A nanobody against a bacterial heme-binding protein

The target is a bacterial heme-binding protein, or possibly one domain of it. The site is a surface of helices and loops that combines exposed aromatic side chains with acidic ones. Every structure and outcome here is computed, and none rests on a binding measurement.

Target sequence: MFDSRWAFSALASFVLATLTAGPLLAQPRGIPTPPPGPTMEQALSALDAARRAADTAGVKLSCAVVDSRGDLIALARMDGARFYTTDVARGKAALSAMFGQPSGNLGPFASSPAFENFNEAAQTPLYPFQGALPITRNGETIGAMGCSGAASQQDEDAVSAALDRF

Starting nanobody: QVQLQESGGGLVQAGGSLRLSCAASGTTILINRIGWYRQAPGKERELVAGISRFGVTKYADSVKSRFTISRDNAKNTVYLQMNSLKPEDTAVYYCAARVRYGGVTYYWGQGTQVTVSS

A model of the two together, with the target as the first chain:
């Protein structure tokens, strides 16, 4: 039901051909295919890379990988990381994916009533704090990774150490 | 587990000013708004002013232009500057922190009395 609104109304440009096109209608080449998001395998590899970077730095983190919509792919809490760090890591990553920027750059946008209303409606809270970076492929944001539990630069450094896994 | 410590209440003459302080401790990263509420005898508790972690403010119509809410992020402290006080501002003022983690929970301070005499 929800797909019929966008798919078929958007393909109303096929309007002139919808009743004349047989069951073998080819899809128009002008509709871009979105790039594939991070895979679960890539996400798990990146989480392990971030854990090793955190171990080397002597810090305890939670890290999350999300797709371009900000939906969770994978999340890990290191032993000893504080309980709230999972939500914070996920919320930094989701925000970074949605805006295609490091989460640390988004503080000024968070100062508006419009952003506050947006965040209040989000399924889980968004955190405009340093510690998440977008995942890009061919110049497009395909997701993000975020960490939380230490100083905000250390959180972001752990993500930086993991980005080559995508 | 958020704890709030209020200060700054007292007795003041009409037209005067008071500044309330609310210091937050514990898991303060989870707080998305801190606000001041007040309750006069026989009345329901009402929002006076609130401020989000990023500075978005909200005021009751009855206190707009007279009250200013602000925050010091380094001290995890929220202030309510109350100017041009009126006898109808007399109430117990409560600081409250709104936490959104798995749901919404409010943590409350103990309340501080503000009395505005004629």
């Amino acid at each position: 039901m929800f797909d019929s609104r966008w798919a078929f109304s958007a393909l109303a440009s096929f309007v002139l051909a919808t009743l004349t096109a047989g069951p073998l209608l080819a899809q128009p080449r002008g509709i871009p295919t979105p790039p594939p998001g991070p895979t679960m395998e890539q996400a798990l590899s990146a989480l392990d890379a971030a854990r090793r970077a955190a171990d080397t730095a002597g810090v305890k983190l939670s890290c999350a990988v999300v797709d371009s919509r900000g939906d969770l792919i994978a999340l890990a809490r290191m032993d000893g990381a504080r309980f709230y760090t999972t939500d914070v890591a996920r919320g930094k990553a989701a925000l970074s994916a949605m805006f295609g920027q490091p989460s640390g750059n988004l503080g000024p946008f968070a100062s508006s009533p419009a952003f506050e209303n947006f965040n209040e409606a989000a399924q889980t809270p968004l955190y405009p704090f340093q510690g998440a970076l977008p995942i890009t492929r061919n110049g497009e944001t395909i997701g993000a990774m975020g960490c939380s539990g230490a100083a905000s630069q250390q959180d972001e450094d752990a993500v930086s150490a993991a980005l080559d896994r995508f | 587990q958020v704890q709030l410590q209020e200060s700054g209440g007292g007795l003041v003459q009409a037209g005067g000013s008071l500044r309330l302080s609310c210091a937050a401790s514990g898991t303060t990263i989870l707080i998305n708004r801190i606000g001041w509420y007040r309750q006069a005898p026989g009345k329901e508790r009402e929002l006076v002013a609130g401020i989000s972690r990023f500075g978005v403010t909200k005021y009751a119509d009855s206190v707009k232009s007279r009250f200013t809410i602000s925050r010091d992020n380094a001290k995890n402290t929220v202030y309510l500057q109350m100017n041009s006080l009126k006898p109808e501002d007399t109430a117990v003022y409560y600081c409250a922190a709104r936490v959104r983690y798995g749901g919404v929970t409010y943590y409350w301070g103990q309340g501080t009395q503000v009395t505005v005499s004629s």

Residues are numbered sequentially along each chain, not by an antibody convention. Substitutions are always in the binder, and each mutant is compared with the baseline, the best design so far.

We begin with I29→L/R100→K. In CDR1, I29 rests against target Y84, V88 and F129. In CDR3, R100 hydrogen-bonds to the backbone of target N119 and A122 and lies along E120 and P125. Predicted affinity is far lower than the baseline's. No reliable pose emerges, so we cannot tell which substitution is responsible, and both are dropped.

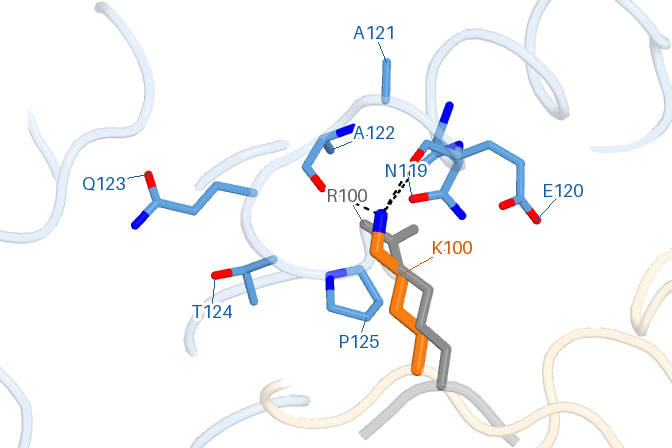
R100→K near target N119 to P125, with the old side chain gray, the new one orange and target residues blue. The close-ups each come from a single predicted structure, whose polar contacts are dashed; a bond that most other predictions lack is treated as absent in the text.

R53→Y changes a CDR2 residue that leans on target F129. With this substitution, the complex is expected to be more stable. Y53 keeps that contact, and neighboring binder F54 now reaches target G107. An aromatic ring plausibly suits the nonpolar F129 better than a charged side chain does. This mutant becomes the baseline.

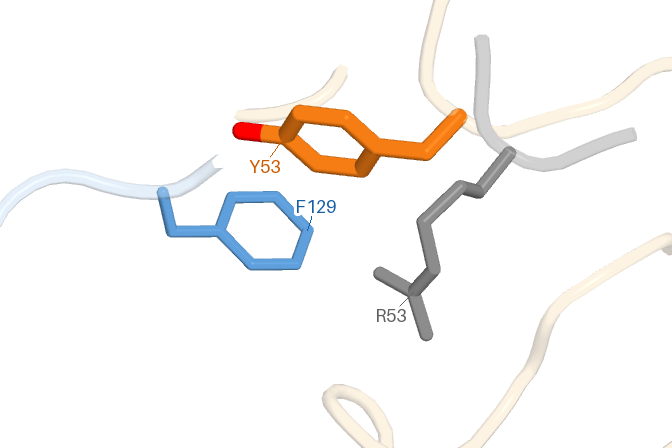
R53→Y beside target F129.

In F54→M/R98→Y, the original F54 nestles among target G107, A110, S111, P128 and F129, while R98 in CDR3 forms a salt bridge with target E120. The pair is likely to be very detrimental to binding. The mutant has no dependable pose. Losing either the ring or the charge could explain that, and neither change is kept.

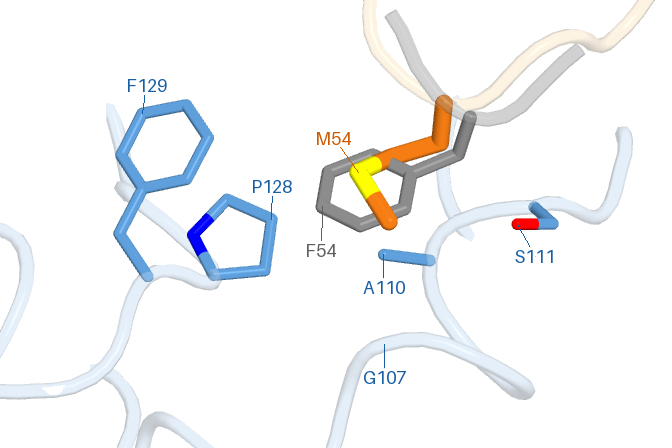
F54→M among target G107, A110, S111, P128 and F129.

T27→I/F54→H alters the same CDR2 position along with T27 in CDR1, which touches target F83 and Y84. Modelled binding improves. I27 offers those rings a more hydrophobic partner, and H54 keeps the contacts of F54 while adding a hydrogen bond to the P128 backbone. Binder L30 also gains contact with target Y127. Either substitution could be helping, and both enter the baseline.

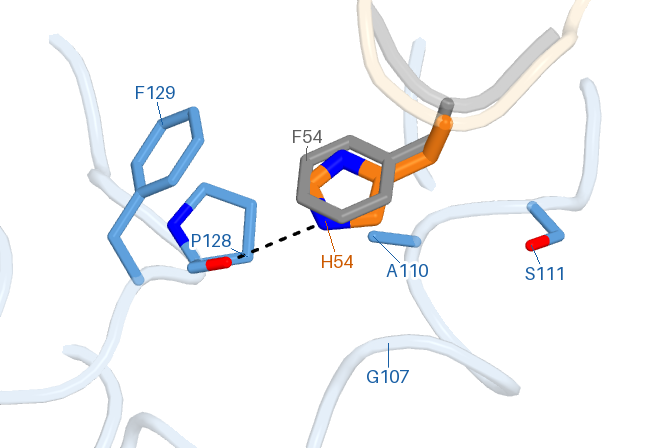
F54→H among target G107, A110, S111, P128 and F129.

Y53→F/H54→F removes polar groups from Y53, against target F129, and H54, bonded to the target's P128 backbone. This mutant's predicted affinity is lower. F53 still meets F129, but F54 lacks the P128 bond and the G107 contact, making a backbone hydrogen bond to S111 instead. Binder L30 loses Y127. The altered fit may matter, though the pair leaves the cause open, and the baseline stands.

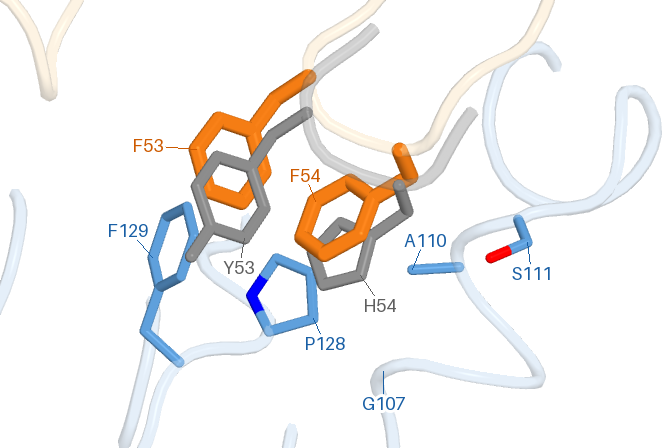
H54→F and Y53→F near target G107, A110, S111, P128 and F129.

Y53→F alone takes just the hydroxyl from the ring touching target F129. The resulting complex is expected to be less stable. F53 retains the contact, so the hydroxyl seems to contribute something the contacts do not explain. Tyrosine stays.

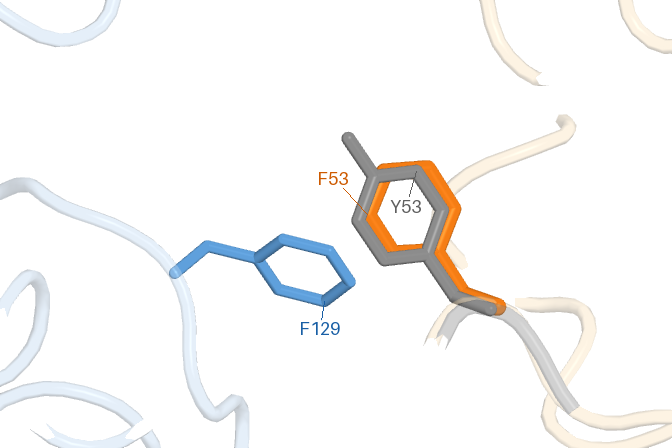
Y53→F beside target F129.

I29→P/Y53→F combines that change at the F129 contact with one at I29, which spans target Y84, V88 and F129. Together they are likely to harm binding severely. F53 remains on F129, but P29 reaches only Y84, and binder R100 loses a hydrogen bond that the baseline makes to the target's E120 backbone. Since Y53→F alone costs less, proline probably adds damage by covering less surface and constraining the loop. Both are discarded.

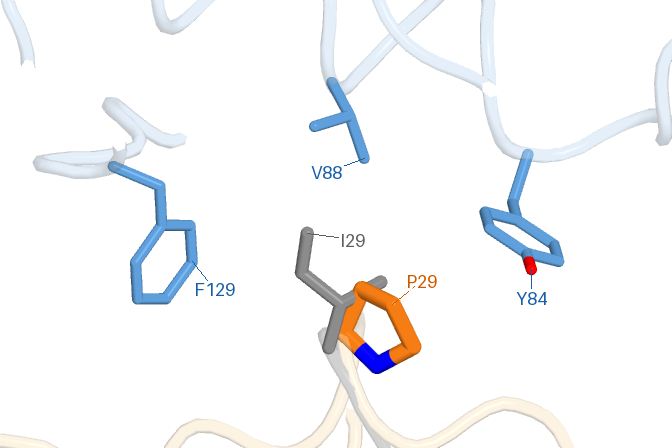
I29→P near target Y84, V88 and F129.

S52→A/Y53→R changes S52, which only grazes target E116, and Y53, the partner of target F129. Computed binding deteriorates sharply. No convincing pose is found, and the baseline is unchanged. Undoing the earlier gain at position 53 may be part of the reason, but the role of alanine is unresolved.

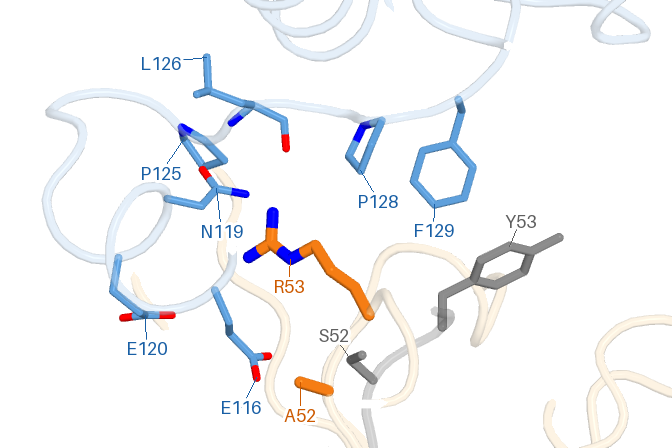
Y53→R and S52→A, overlaid on the baseline's pose, near target E116, N119, E120, P128 and F129.

In V56→T/Y101→F, V56 of CDR2 starts against target S111, S112, P113 and E116, and Y101 of CDR3 against target F83, Y84 and D87. Predicted affinity is much lower. T56 hydrogen-bonds to E116 and the S111 backbone but leaves S112 and P113, while F101 keeps the old contacts. Binder S52 gains a bond to E116, and R100 loses its bond to the E120 backbone. New hydrogen bonds may not repay the cost of stripping water from polar groups, though the missing Y101 hydroxyl could also matter. Neither substitution is retained.

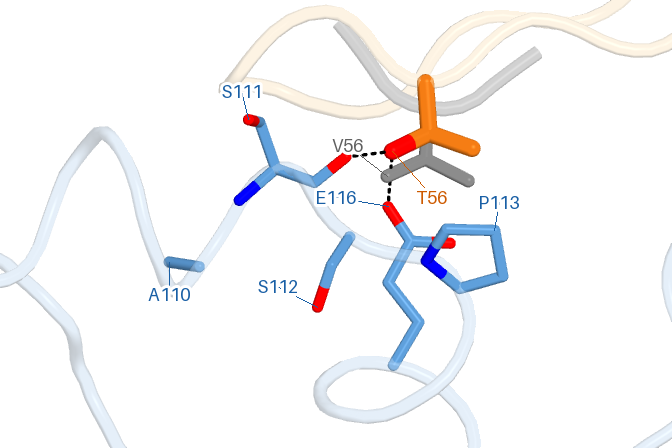
V56→T near target A110, S111, S112, P113 and E116.

R33→K/Y53→M replaces the CDR1 arginine that forms a salt bridge with target E116, and the ring on target F129. With both changes, the complex is expected to be far less stable. It cannot be modelled with confidence, so the baseline stays. Lysine preserves charge and methionine is nonpolar, which suggests that shape matters at one or both positions.

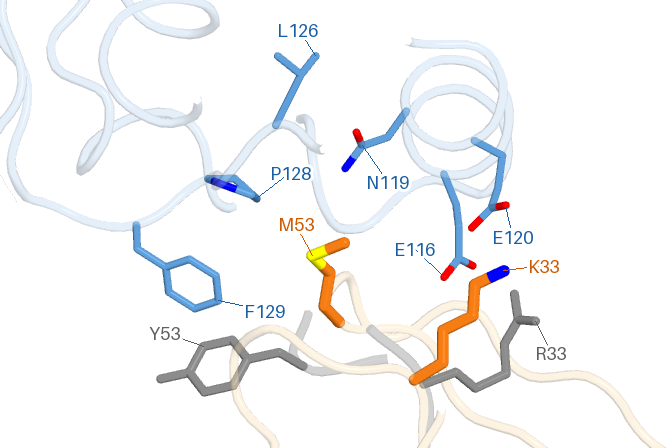
Y53→M and R33→K, overlaid on the baseline's pose, near target E116, N119, E120, P128 and F129.

H54→F/R100→K changes two residues that bond to target backbone, H54 at P128 and R100 at N119, E120 and A122. The combination is likely to be strongly detrimental. F54 fills the same niche without the hydrogen bond. K100 holds E120 by a salt bridge and a backbone bond but lets go of N119, A122 and P125. The losses may add up, and both changes are set aside.

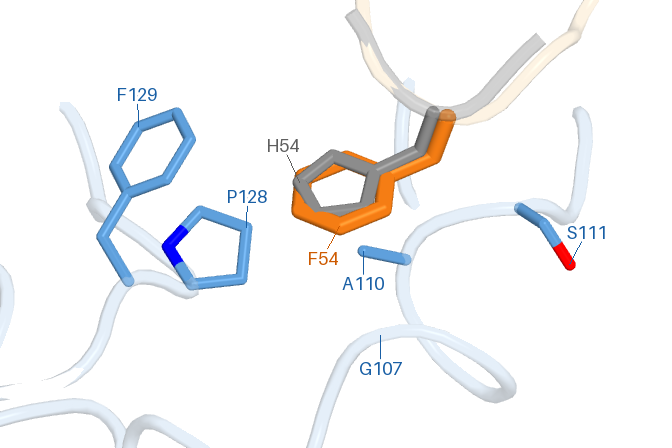
H54→F among target G107, A110, S111, P128 and F129.

R100→F/Y101→L replaces R100, with its bonds to the target backbone, and Y101, which rests on target F83, Y84 and D87. Modelled binding falls steeply. There is no trustworthy pose to inspect, but a phenylalanine side chain cannot make arginine's hydrogen bonds, and leucine lacks tyrosine's flat face. The baseline keeps its residues.

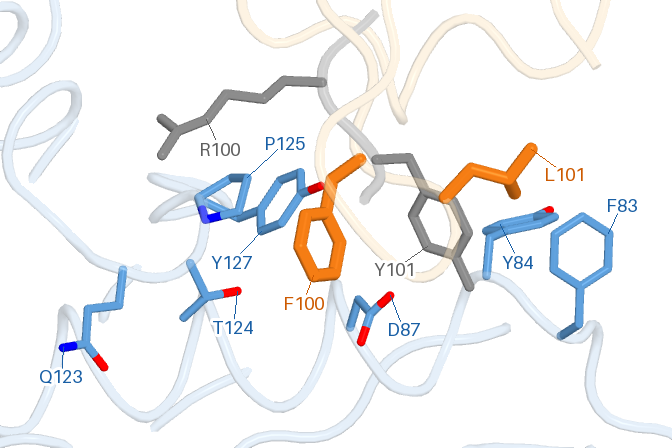
R100→F and Y101→L near target F83, Y84, D87, P125 and Y127.

T28→I/G102→R changes a CDR1 and a CDR3 residue, neither in steady contact with the target. This mutant's predicted affinity is higher. I28 still has no lasting contact, while R102 forms a salt bridge with target D87. That charge pair is the likelier explanation, although the substitutions are not tested separately. Both join the baseline.

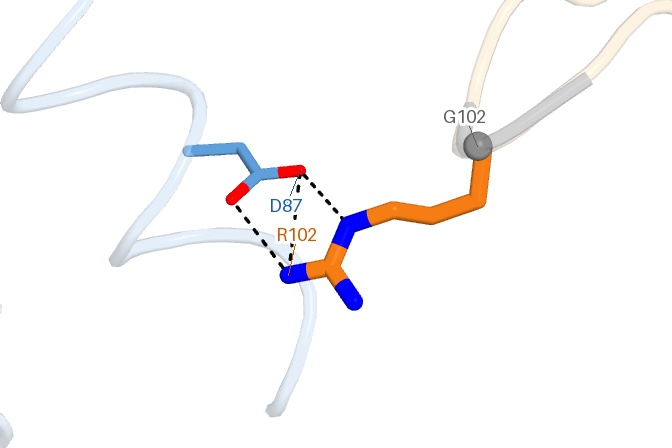
G102→R beside target D87.

R100→K now comes alone, replacing the arginine that bonds to the backbone of target N119, E120 and A122 and touches P125. The complex is expected to be less stable. K100 again engages only E120, through a salt bridge and a backbone bond. Arginine's broad guanidinium group can apparently span this stretch as lysine's amine cannot, so it stays.

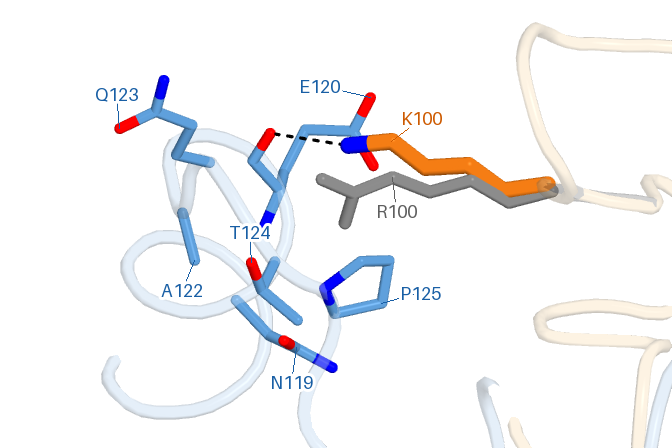
R100→K near target N119, E120, A122 and P125.

Y53→R puts the starting residue back in place of the ring on target F129. This is likely to be highly detrimental to binding. R53 still touches F129, but binder R100 loses its bond to the E120 backbone. Tyrosine may help seat the whole nanobody, and it is retained.

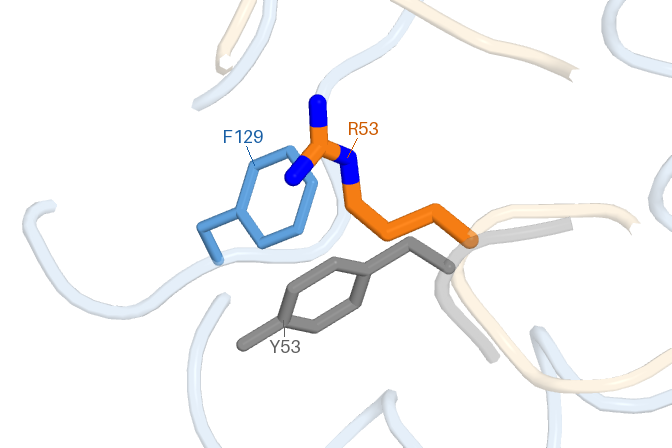
Y53→R beside target F129.

I29→F enlarges the side chain lying on target Y84, V88 and F129. Computed binding deteriorates greatly. F29 keeps V88 and F129 but loses Y84, and binder L30 loses Y127. The ring probably fits this space poorly and shifts CDR1, so isoleucine remains.

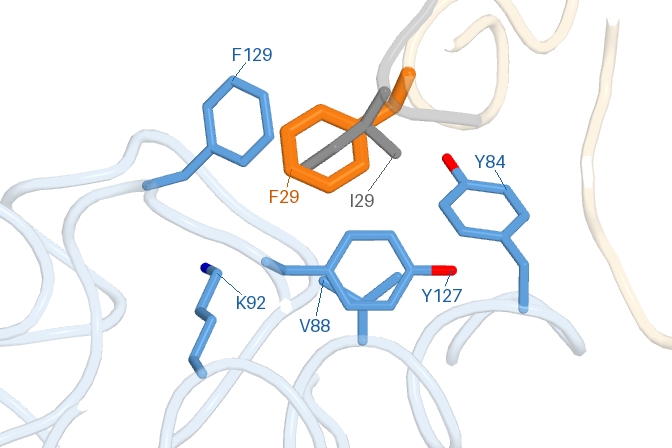
I29→F near target Y84, V88, K92, Y127 and F129.

The best design overall carries T27→I/T28→I/R53→Y/F54→H/G102→R. It is predicted to bind far better than the starting nanobody, and its interface is modelled with confidence.

Final sequence: QVQLQESGGGLVQAGGSLRLSCAASGIIILINRIGWYRQAPGKERELVAGISYHGVTKYADSVKSRFTISRDNAKNTVYLQMNSLKPEDTAVYYCAARVRYRGVTYYWGQGTQVTVSS

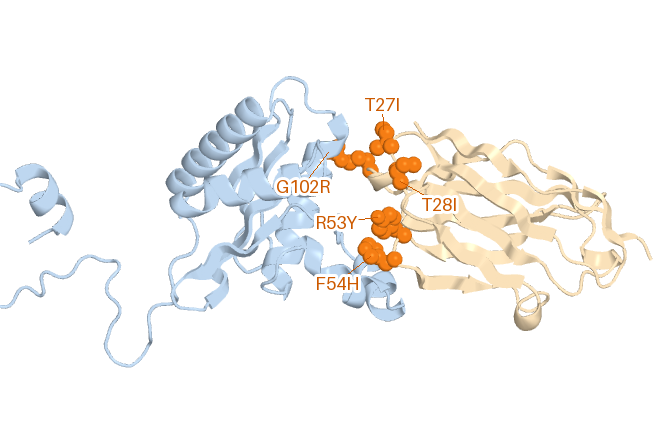
The final complex, with the target pale blue, the binder pale orange and side chains that differ from the start as orange spheres.

For this target, the predictions favor nonpolar cover over F83, Y84, V88 and Y127, supplied by binder I27, I29, L30 and Y101. Against target F129 they favor tyrosine at 53, with H54 bonding to the P128 backbone and V56 resting by P113. Arginines at 33, 98 and 102 pair with target E116, E120 and D87, while R100 grips the backbone around E120. The clearest things to avoid, each predicted to weaken binding on its own, are phenylalanine at 29, arginine or phenylalanine at 53, and lysine at 100. Preferences at 27, 28, 33, 52, 54, 56, 98, 101 and 102 are less certain, because those positions change only in pairs.